A helical minibinder against Komagataella RAD52, one substitution at a time

The starting design was a 75-residue minibinder whose two helices, joined by an aspartate-rich linker, lay against a largely helical surface of the target, the DNA repair and recombination protein RAD52 from Komagataella. All structures and outcomes described here came from computation, and none was measured in an experiment.

Target sequence, possibly one domain of the protein: MDSSDSESSGTCQSELFPKELKFDLFDDFSIIKPSEWAITRIGWLQAKIDQLHRSRNSMQRKYPKMELANRTLISTANQVFGFNGWSSALDGSFEILECAERDGRFEMKVLTTVKLILKDGTTCSAIGTGRTQNAPGRAQALSKCKKQAINDAIRKCIESLPNLLLECQDRKQAFKDY

Starting binder: QELIEYIMEQLKEMYRILKYFQKIIKALKNDNDDDDDDDDDDDNIDEIKAFKRFMFKYFKRQMKRLIRILYEELQ

In silico complex, binder last:
Amino acid sequence: MDSSDSESSGTCQSELFPKELKFDLFDDFSIIKPSEWAITRIGWLQAKIDQLHRSRNSMQRKYPKMELANRTLISTANQVFGFNGWSSALDGSFEILECAERDGRFEMKVLTTVKLILKDGTTCSAIGTGRTQNAPGRAQALSKCKKQAINDAIRKCIESLPNLLLECQDRKQAFKDY
Amino acid sequence: QELIEYIMEQLKEMYRILKYFQKIIKALKNDNDDDDDDDDDDDNIDEIKAFKRFMFKYFKRQMKRLIRILYEELQ
Repeated sequence: MDSSDSESSGTCQSELFPKELKFDLFDDFSIIKPSEWAITRIGWLQAKIDQLHRSRNSMQRKYPKMELANRTLISTANQVFGFNGWSSALDGSFEILECAERDGRFEMKVLTTVKLILKDGTTCSAIGTGRTQNAPGRAQALSKCKKQAINDAIRKCIESLPNLLLECQDRKQAFKDY
Repeated sequence: QELIEYIMEQLKEMYRILKYFQKIIKALKNDNDDDDDDDDDDDNIDEIKAFKRFMFKYFKRQMKRLIRILYEELQ
């Protein structure tokens, strides 16, 4: 439902509607409009993530919003969506942002993008980074950074799914007629 | 006509979402069994409260969107 405030096109309709207005309605929403299952399960995911953050802060207040461990987030996603209800995949290759050697030790920083996909087709992507210092070899540094980048991206995907619902809504509201 | 059908379909969707939500809340309470005893744990109650808060925000935004669409099209 894009809104170009289409005062003008609001009348037609065969379709578009904004056609979508617009969005797009976005145009389609869709990229794929999340199903009712996905909407409620993403809401449940947000509730569990909020609870995990509160438990961590209340038990030991060392870091205010320290990132949750990747294993915890994956376990939460499995619980909420079902083991077969979601997956993740690399969406691109790794990019080495920094690589330096000092005294026989390697410092490296790597970036990658991961796409998370729910079984109803809902997707989101996130960029993750990994970094190591003082690694004893370049291959070891690279392997460690790649794993870290993937895990970081997966965590970000899981934590950002709820925003997908709210932002998609805002895009529809910007329905220009477009 | 088309607008009314759109609004009605959106309301039906929200109703279906509410049904899914209710099923999850019932499972989280686990009270089916017996007493609502303690859930002893604030965590479970806090999870339910956070879930309700997110879903309320979602429904509120959807209703606001529908009202705006309706208002603009009535003019």

The binder's first helix ran along target residues E36 to W44, with binder E13, R16, I17, Y20, I24 and L28 facing the target. The second helix, from binder D46 to Q62, covered target T40 to R54 and reached a neighbouring patch around target L165, L166, Q169 and D170. Each mutant carried one substitution in the binder and was compared with the parent sequence, meaning the best design up to that point.

Mutant 1. K57P replaced a lysine in the second helix that packed against target L166. The substitution was predicted to destabilize the complex severely, and it was dropped. No reliable binding pose emerged. Proline lacks a backbone amide hydrogen and tends to kink helices, so the damage probably came from distorting the helix more than from losing the lysine's contact.

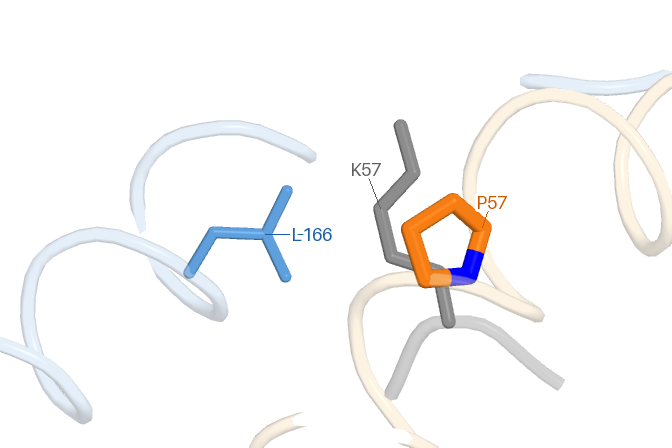
K57P laid onto the parent's pose beside target L166, with the old side chain in gray, the new one in orange and target residues in blue. Here and below, any dashes link polar atoms that lie close in one sampled model; the text goes by what most predictions agree on, which may be fewer bonds.

Mutant 2. E13T changed a first-helix glutamate that formed a salt bridge with target K33 but also sat near the like charge of target E36. Computed binding stayed about level, and the parent sequence was kept. The threonine packed on target E36, the pose shifted, and binder R65 came near the like charge of target K172. A neutral side chain removed an attraction and a repulsion together, and the two may have cancelled.

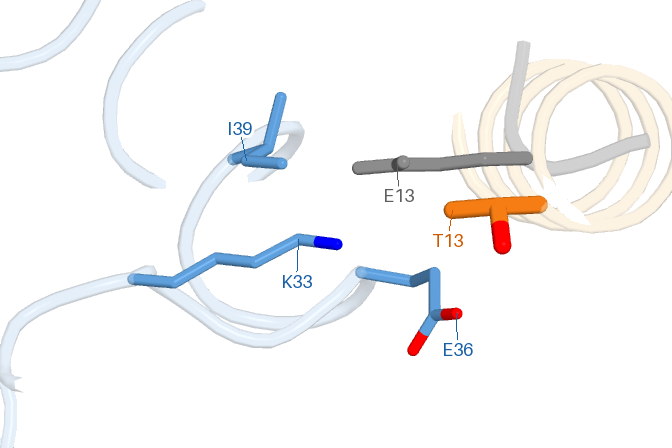
E13T with target K33, E36 and I39.

Mutant 3. E13R reversed the charge of the same glutamate, between target K33 and E36. Predicted affinity rose, and this mutant became the parent sequence. The arginine packed on target E36, formed a salt bridge with it and hydrogen-bonded to the backbone of target P34. Binder F51 also picked up a contact with target T40. Since threonine had made little difference, the gain probably came from what arginine added: a positive charge and enough reach to donate a hydrogen bond to the target's loop.

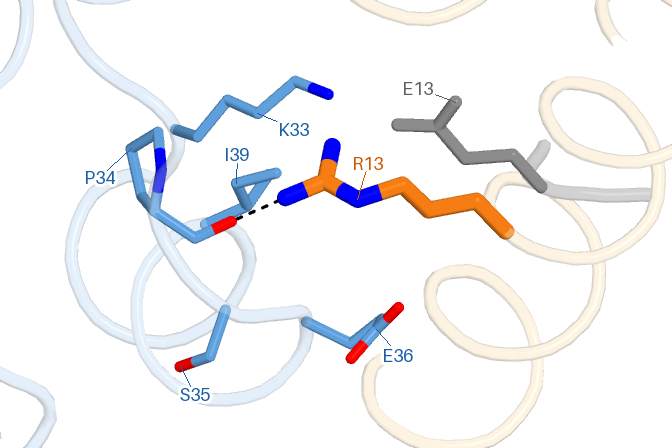
E13R with target K33, P34, S35, E36 and I39.

Mutant 4. Q62R altered a second-helix glutamine that, in the new parent, only grazed target Q169. Predicted affinity was essentially unchanged, so the glutamine stayed. The arginine packed on target Q169 but formed no salt bridge with nearby target D170. Elsewhere, binder R53 approached the like charge of target R54, and binder F51 lost touch with target T40. The added charge apparently found no useful partner.

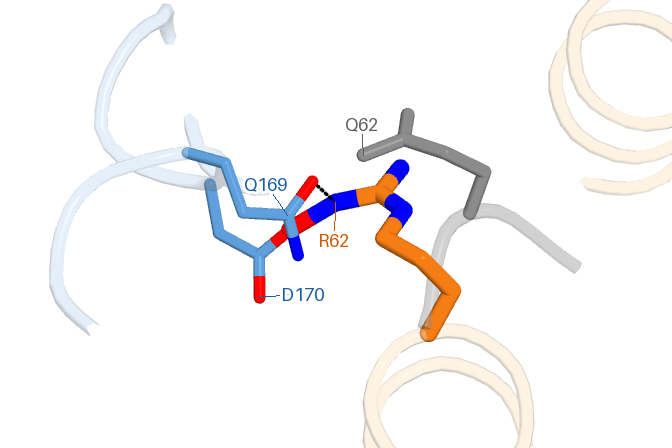
Q62R with target Q169 and D170.

Mutant 5. I45K put a lysine near the start of the second helix, where the isoleucine had no consistent contact with the target. Computed binding went neither up nor down appreciably, and the substitution was not kept. The lysine also stayed clear of the target, which likely explains the indifference. A backbone hydrogen bond appeared between binder D43 and target Q51, without evident benefit.

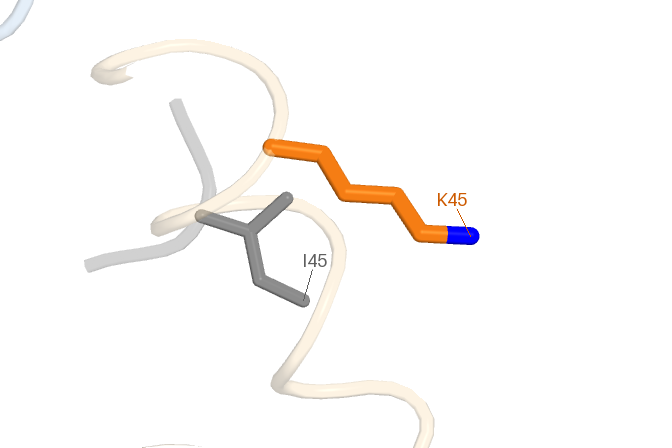
I45K, with no target residue close enough to be drawn.

Mutant 6. F51Y added a hydroxyl to a second-helix ring that packed on target T40, G43 and W44. The complex was predicted to be about as stable as before, and the phenylalanine was retained. Tyrosine preserved the packing and hydrogen-bonded to the backbone of target T40. Further hydrogen bonds involving backbone linked binder D43 to target Q51 and binder R61 to target L166. A hydroxyl gives up water to enter an interface, so its new bond may only have repaid that cost.

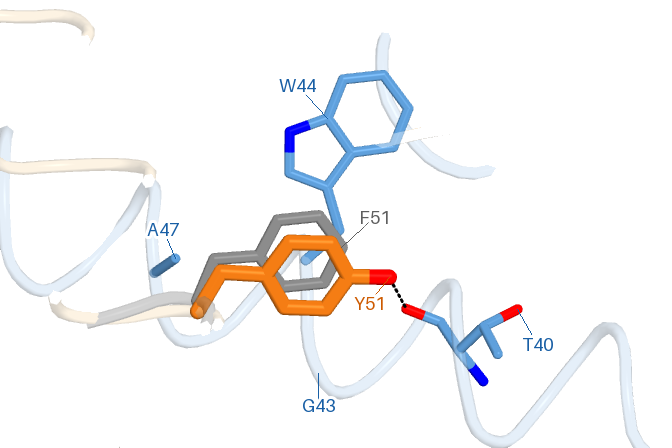
F51Y with target T40, G43, W44 and A47.

Mutant 7. N44A shortened an asparagine at the beginning of the second helix that made no lasting target contact. Predicted affinity held roughly steady, leaving the parent sequence in place. The alanine just brushed target Q51. The hydrogen bonds from binder D43 and R61 seen in the previous mutant reappeared, while binder F51 lost its contact with target T40. Neither side chain seemed close enough to the target to contribute much.

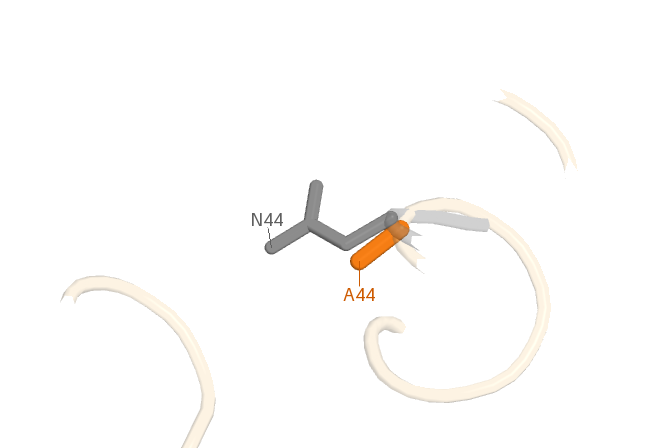
N44A, with no target residue close enough to be drawn.

Mutant 8. A50V enlarged a second-helix alanine that rested on target A47. Computed binding went down, and the alanine was kept. The valine touched both target A47 and D50, and binder D43 made its backbone hydrogen bond to target Q51, so the mutant lost ground despite gaining contacts. A branched side chain may have crowded this close approach between helices and put nonpolar carbon against a carboxylate. Valine also favors helix less than alanine does.

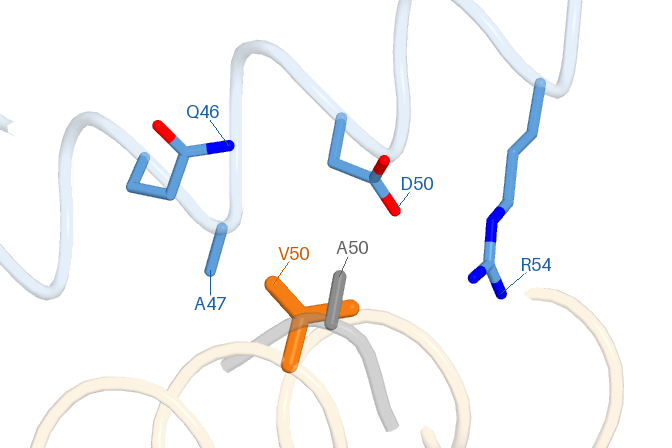
A50V with target Q46, A47, D50 and R54.

Mutant 9. F54N exchanged a second-helix phenylalanine that packed among target G43, Q46, P162, L165 and L166. Predicted affinity fell sharply, and the mutant was discarded. It could not be placed on the target with confidence. The ring had filled a mostly nonpolar pocket between two target helices, and a small polar amide would probably have left that pocket underfilled while finding few partners of its own.

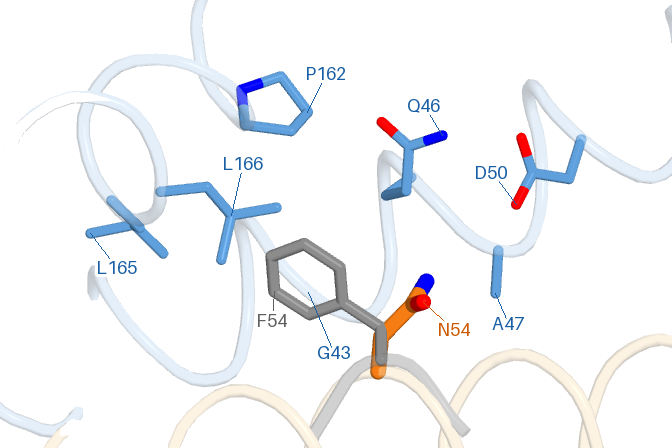
F54N laid onto the parent's pose, with target G43, Q46, A47, D50, P162, L165 and L166.

Mutant 10. R65W placed a large aromatic residue farther along the second helix, where the arginine had only a glancing contact with target D28. There was no clear change in predicted affinity, and R65 remained. The tryptophan lay against target Q173 and K176, binder Y58 gained packing on target L166 and Q169, and binder R53 neared the like charge of target R54. Resting on flexible polar side chains at the edge of the site probably offered the ring little real burial.

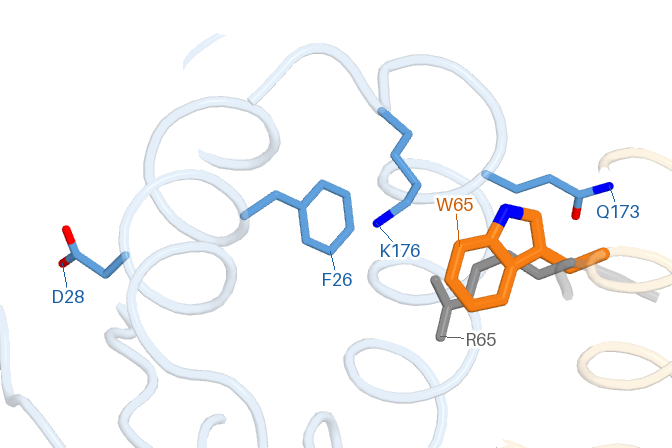
R65W with target F26, D28, Q173 and K176.

Mutant 11. Y20L replaced a first-helix tyrosine that packed on target E36, W37 and T40. The substitution was predicted to stabilize the complex and was carried forward with E13R. The leucine kept the contacts with target E36 and T40 but not W37. Binder F51 lost target T40, and binder R53 moved near target R54. These contacts did not explain the gain. Leucine's stronger helix preference, or an easier fit beside target T40, may have contributed.

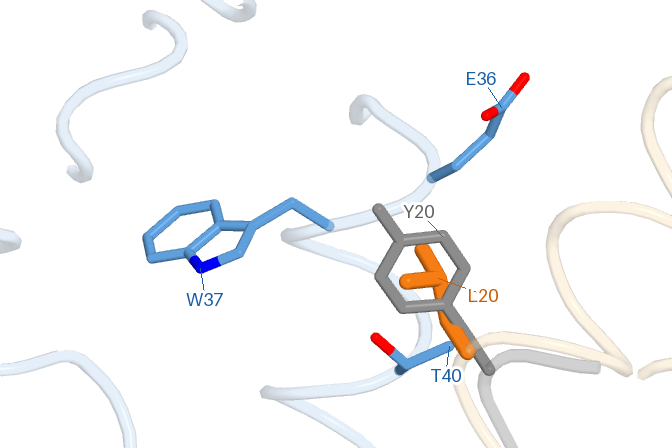
Y20L with target E36, W37 and T40.

Mutant 12. D46F changed an aspartate early in the second helix. It had paired with target R54 in the starting design, but in this parent it made only marginal contact with target Q51. Computed binding went up, and D46F joined the parent sequence. The ring packed on target D50, Q51 and R54, and the pose shifted. Binder D43 now packed on and hydrogen-bonded to target Q51 and formed a salt bridge with target R54. Binder R53 moved away from that arginine, while binder Y58 lost target L165. The flat ring probably suited the arginine and amide groups beneath it, though the rearrangement around it may also have helped.

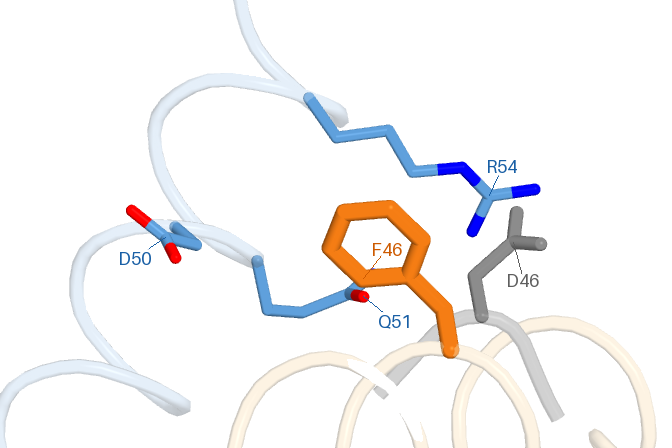
D46F with target D50, Q51 and R54.

Mutant 13. R61V removed a second-helix arginine that packed on target L166 and formed a salt bridge with target D170. Predicted affinity was much the same, and the parent sequence was retained. The valine only skimmed target L166 and C168. The lost salt bridge was evidently dispensable in the model, perhaps because water competes well for charges at the rim of an interface.

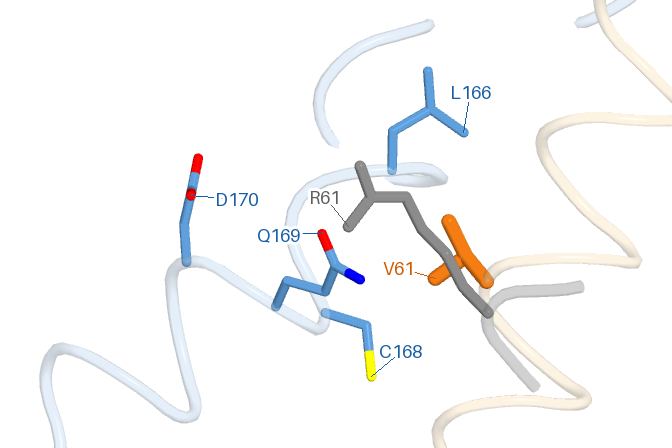
R61V with target L166, C168, Q169 and D170.

Mutant 14. E47L replaced a second-helix glutamate that hydrogen-bonded to target W44 and both packed and paired its charge with target K48. Computed binding hardly moved, so E47 stayed. The leucine packed on target A47, K48 and Q51, and binder M55 gained target T40. Binder I24 lost target R41, and binder D43 traded its earlier contacts with target Q51 for a backbone hydrogen bond. Nonpolar packing seemed to make up for the lost polar bonds.

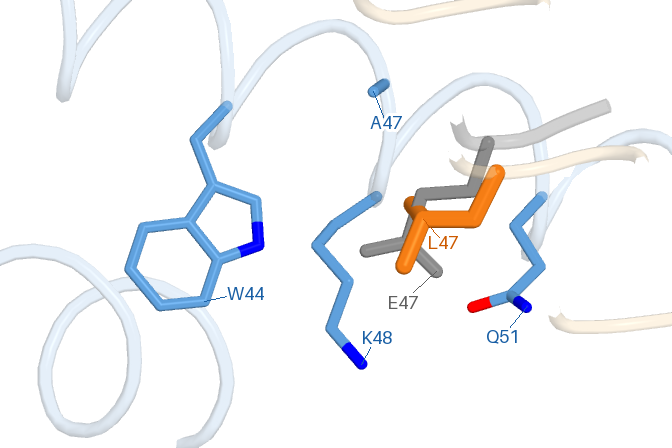
E47L with target W44, A47, K48 and Q51.

Mutant 15. I69A trimmed an isoleucine late in the second helix that packed on target F23. The substitution was predicted neither to stabilize nor to destabilize the complex noticeably, and it was not adopted. The alanine made no persistent target contact, while binder Y58 regained target L165. The contact with this target loop was probably peripheral, although the regained packing could have masked a small loss.

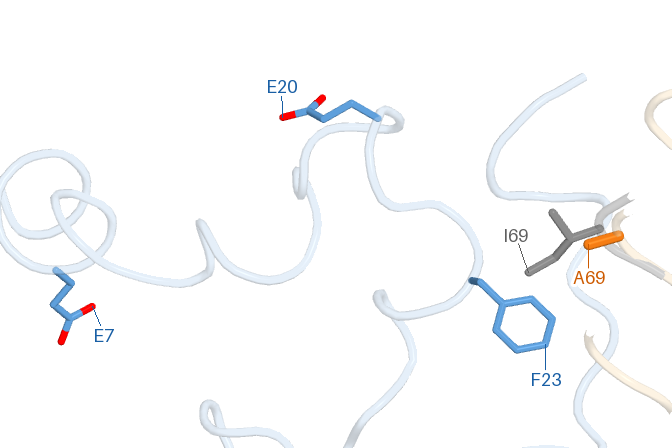
I69A with target E7, E20 and F23.

Mutant 16. F46L exchanged the ring that packed on target D50, Q51 and R54 for a smaller aliphatic side chain. Predicted affinity was lower, and the phenylalanine was kept. The leucine reached only target Q51, the pose shifted, and binder D43 lost its interactions with target Q51 and R54. A hydrogen bond from binder R61 to the backbone of target L166 did not compensate. As phenylalanine had now outperformed both aspartate and leucine, its broad flat face seemed to matter beyond hydrophobicity alone.

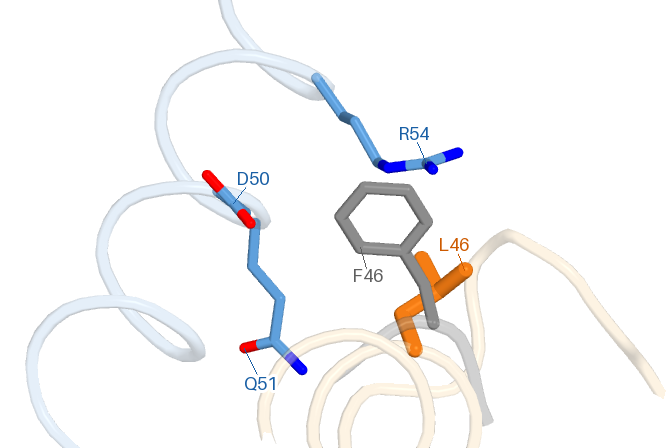
F46L with target D50, Q51 and R54.

Mutant 17. A50S added a hydroxyl to the binder alanine resting on target A47. Computed binding was comparable to the parent's, and the alanine remained. The serine kept that packing and hydrogen-bonded to target D50, while binder M55 gained target T40 and binder Y58 gained target L165. Set beside the valine result, this suggested that the position accepted a small side chain, polar or not, more readily than a branched one.

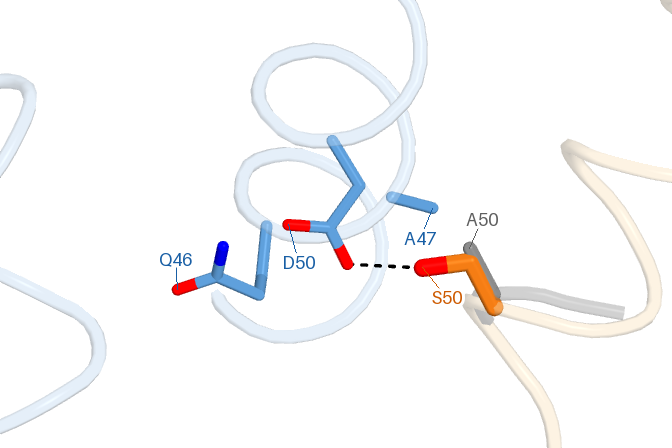
A50S with target Q46, A47 and D50.

Mutant 18. L70I swapped a leucine near the end of the second helix, which had no regular target contact, for its isomer. Predicted affinity showed no real change, and the parent sequence stood. The isoleucine likewise stayed off the target, the probable reason it mattered so little. Binder Y58 regained target L165, and binder Q62 lost a hydrogen bond to target Q169.

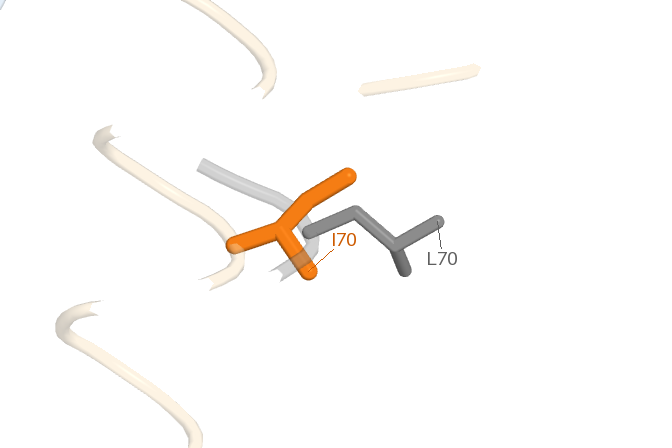
L70I, with no target residue close enough to be drawn.

The best design overall was mutant 12, carrying E13R, Y20L and D46F. Its predicted affinity was far higher than that of the starting design, and its interface was modelled with confidence.

Final binder: QELIEYIMEQLKRMYRILKLFQKIIKALKNDNDDDDDDDDDDDNIFEIKAFKRFMFKYFKRQMKRLIRILYEELQ

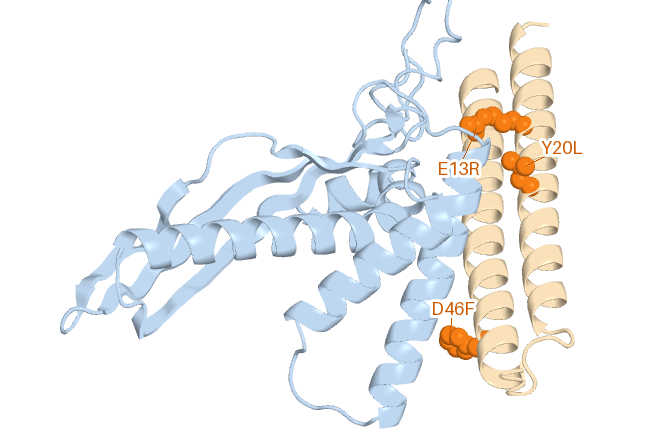
The final complex, with the target in pale blue, the binder in pale orange and the side chains that differ from the start as orange spheres.

For this target, the predictions favored a nonpolar core with well-matched groups at its edges. They favored a large nonpolar side chain at binder position 54, where phenylalanine filled the pocket by target G43, P162, L165 and L166, and an aromatic ring at position 46 across target D50, Q51 and R54. Position 50 did best with alanine or serine opposite target A47, and position 51 accepted either phenylalanine or tyrosine against target G43 and W44. On the first helix, they favored arginine at position 13, pairing with target E36 and the backbone of target P34, and leucine over tyrosine at position 20. Binder R16, I17, I24, L28, D42, D43 and Y58 also lined the final interface but were never varied, so their importance remained untested.

The predictions disfavored proline within the second helix at position 57, a small polar residue at 54, a branched residue at 50 and leucine in place of the ring at 46. The substitutions tried at binder positions 44, 45, 47, 61, 62, 65, 69 and 70 made little difference, and an extra hydrogen bond or contact was not by itself enough to raise predicted affinity.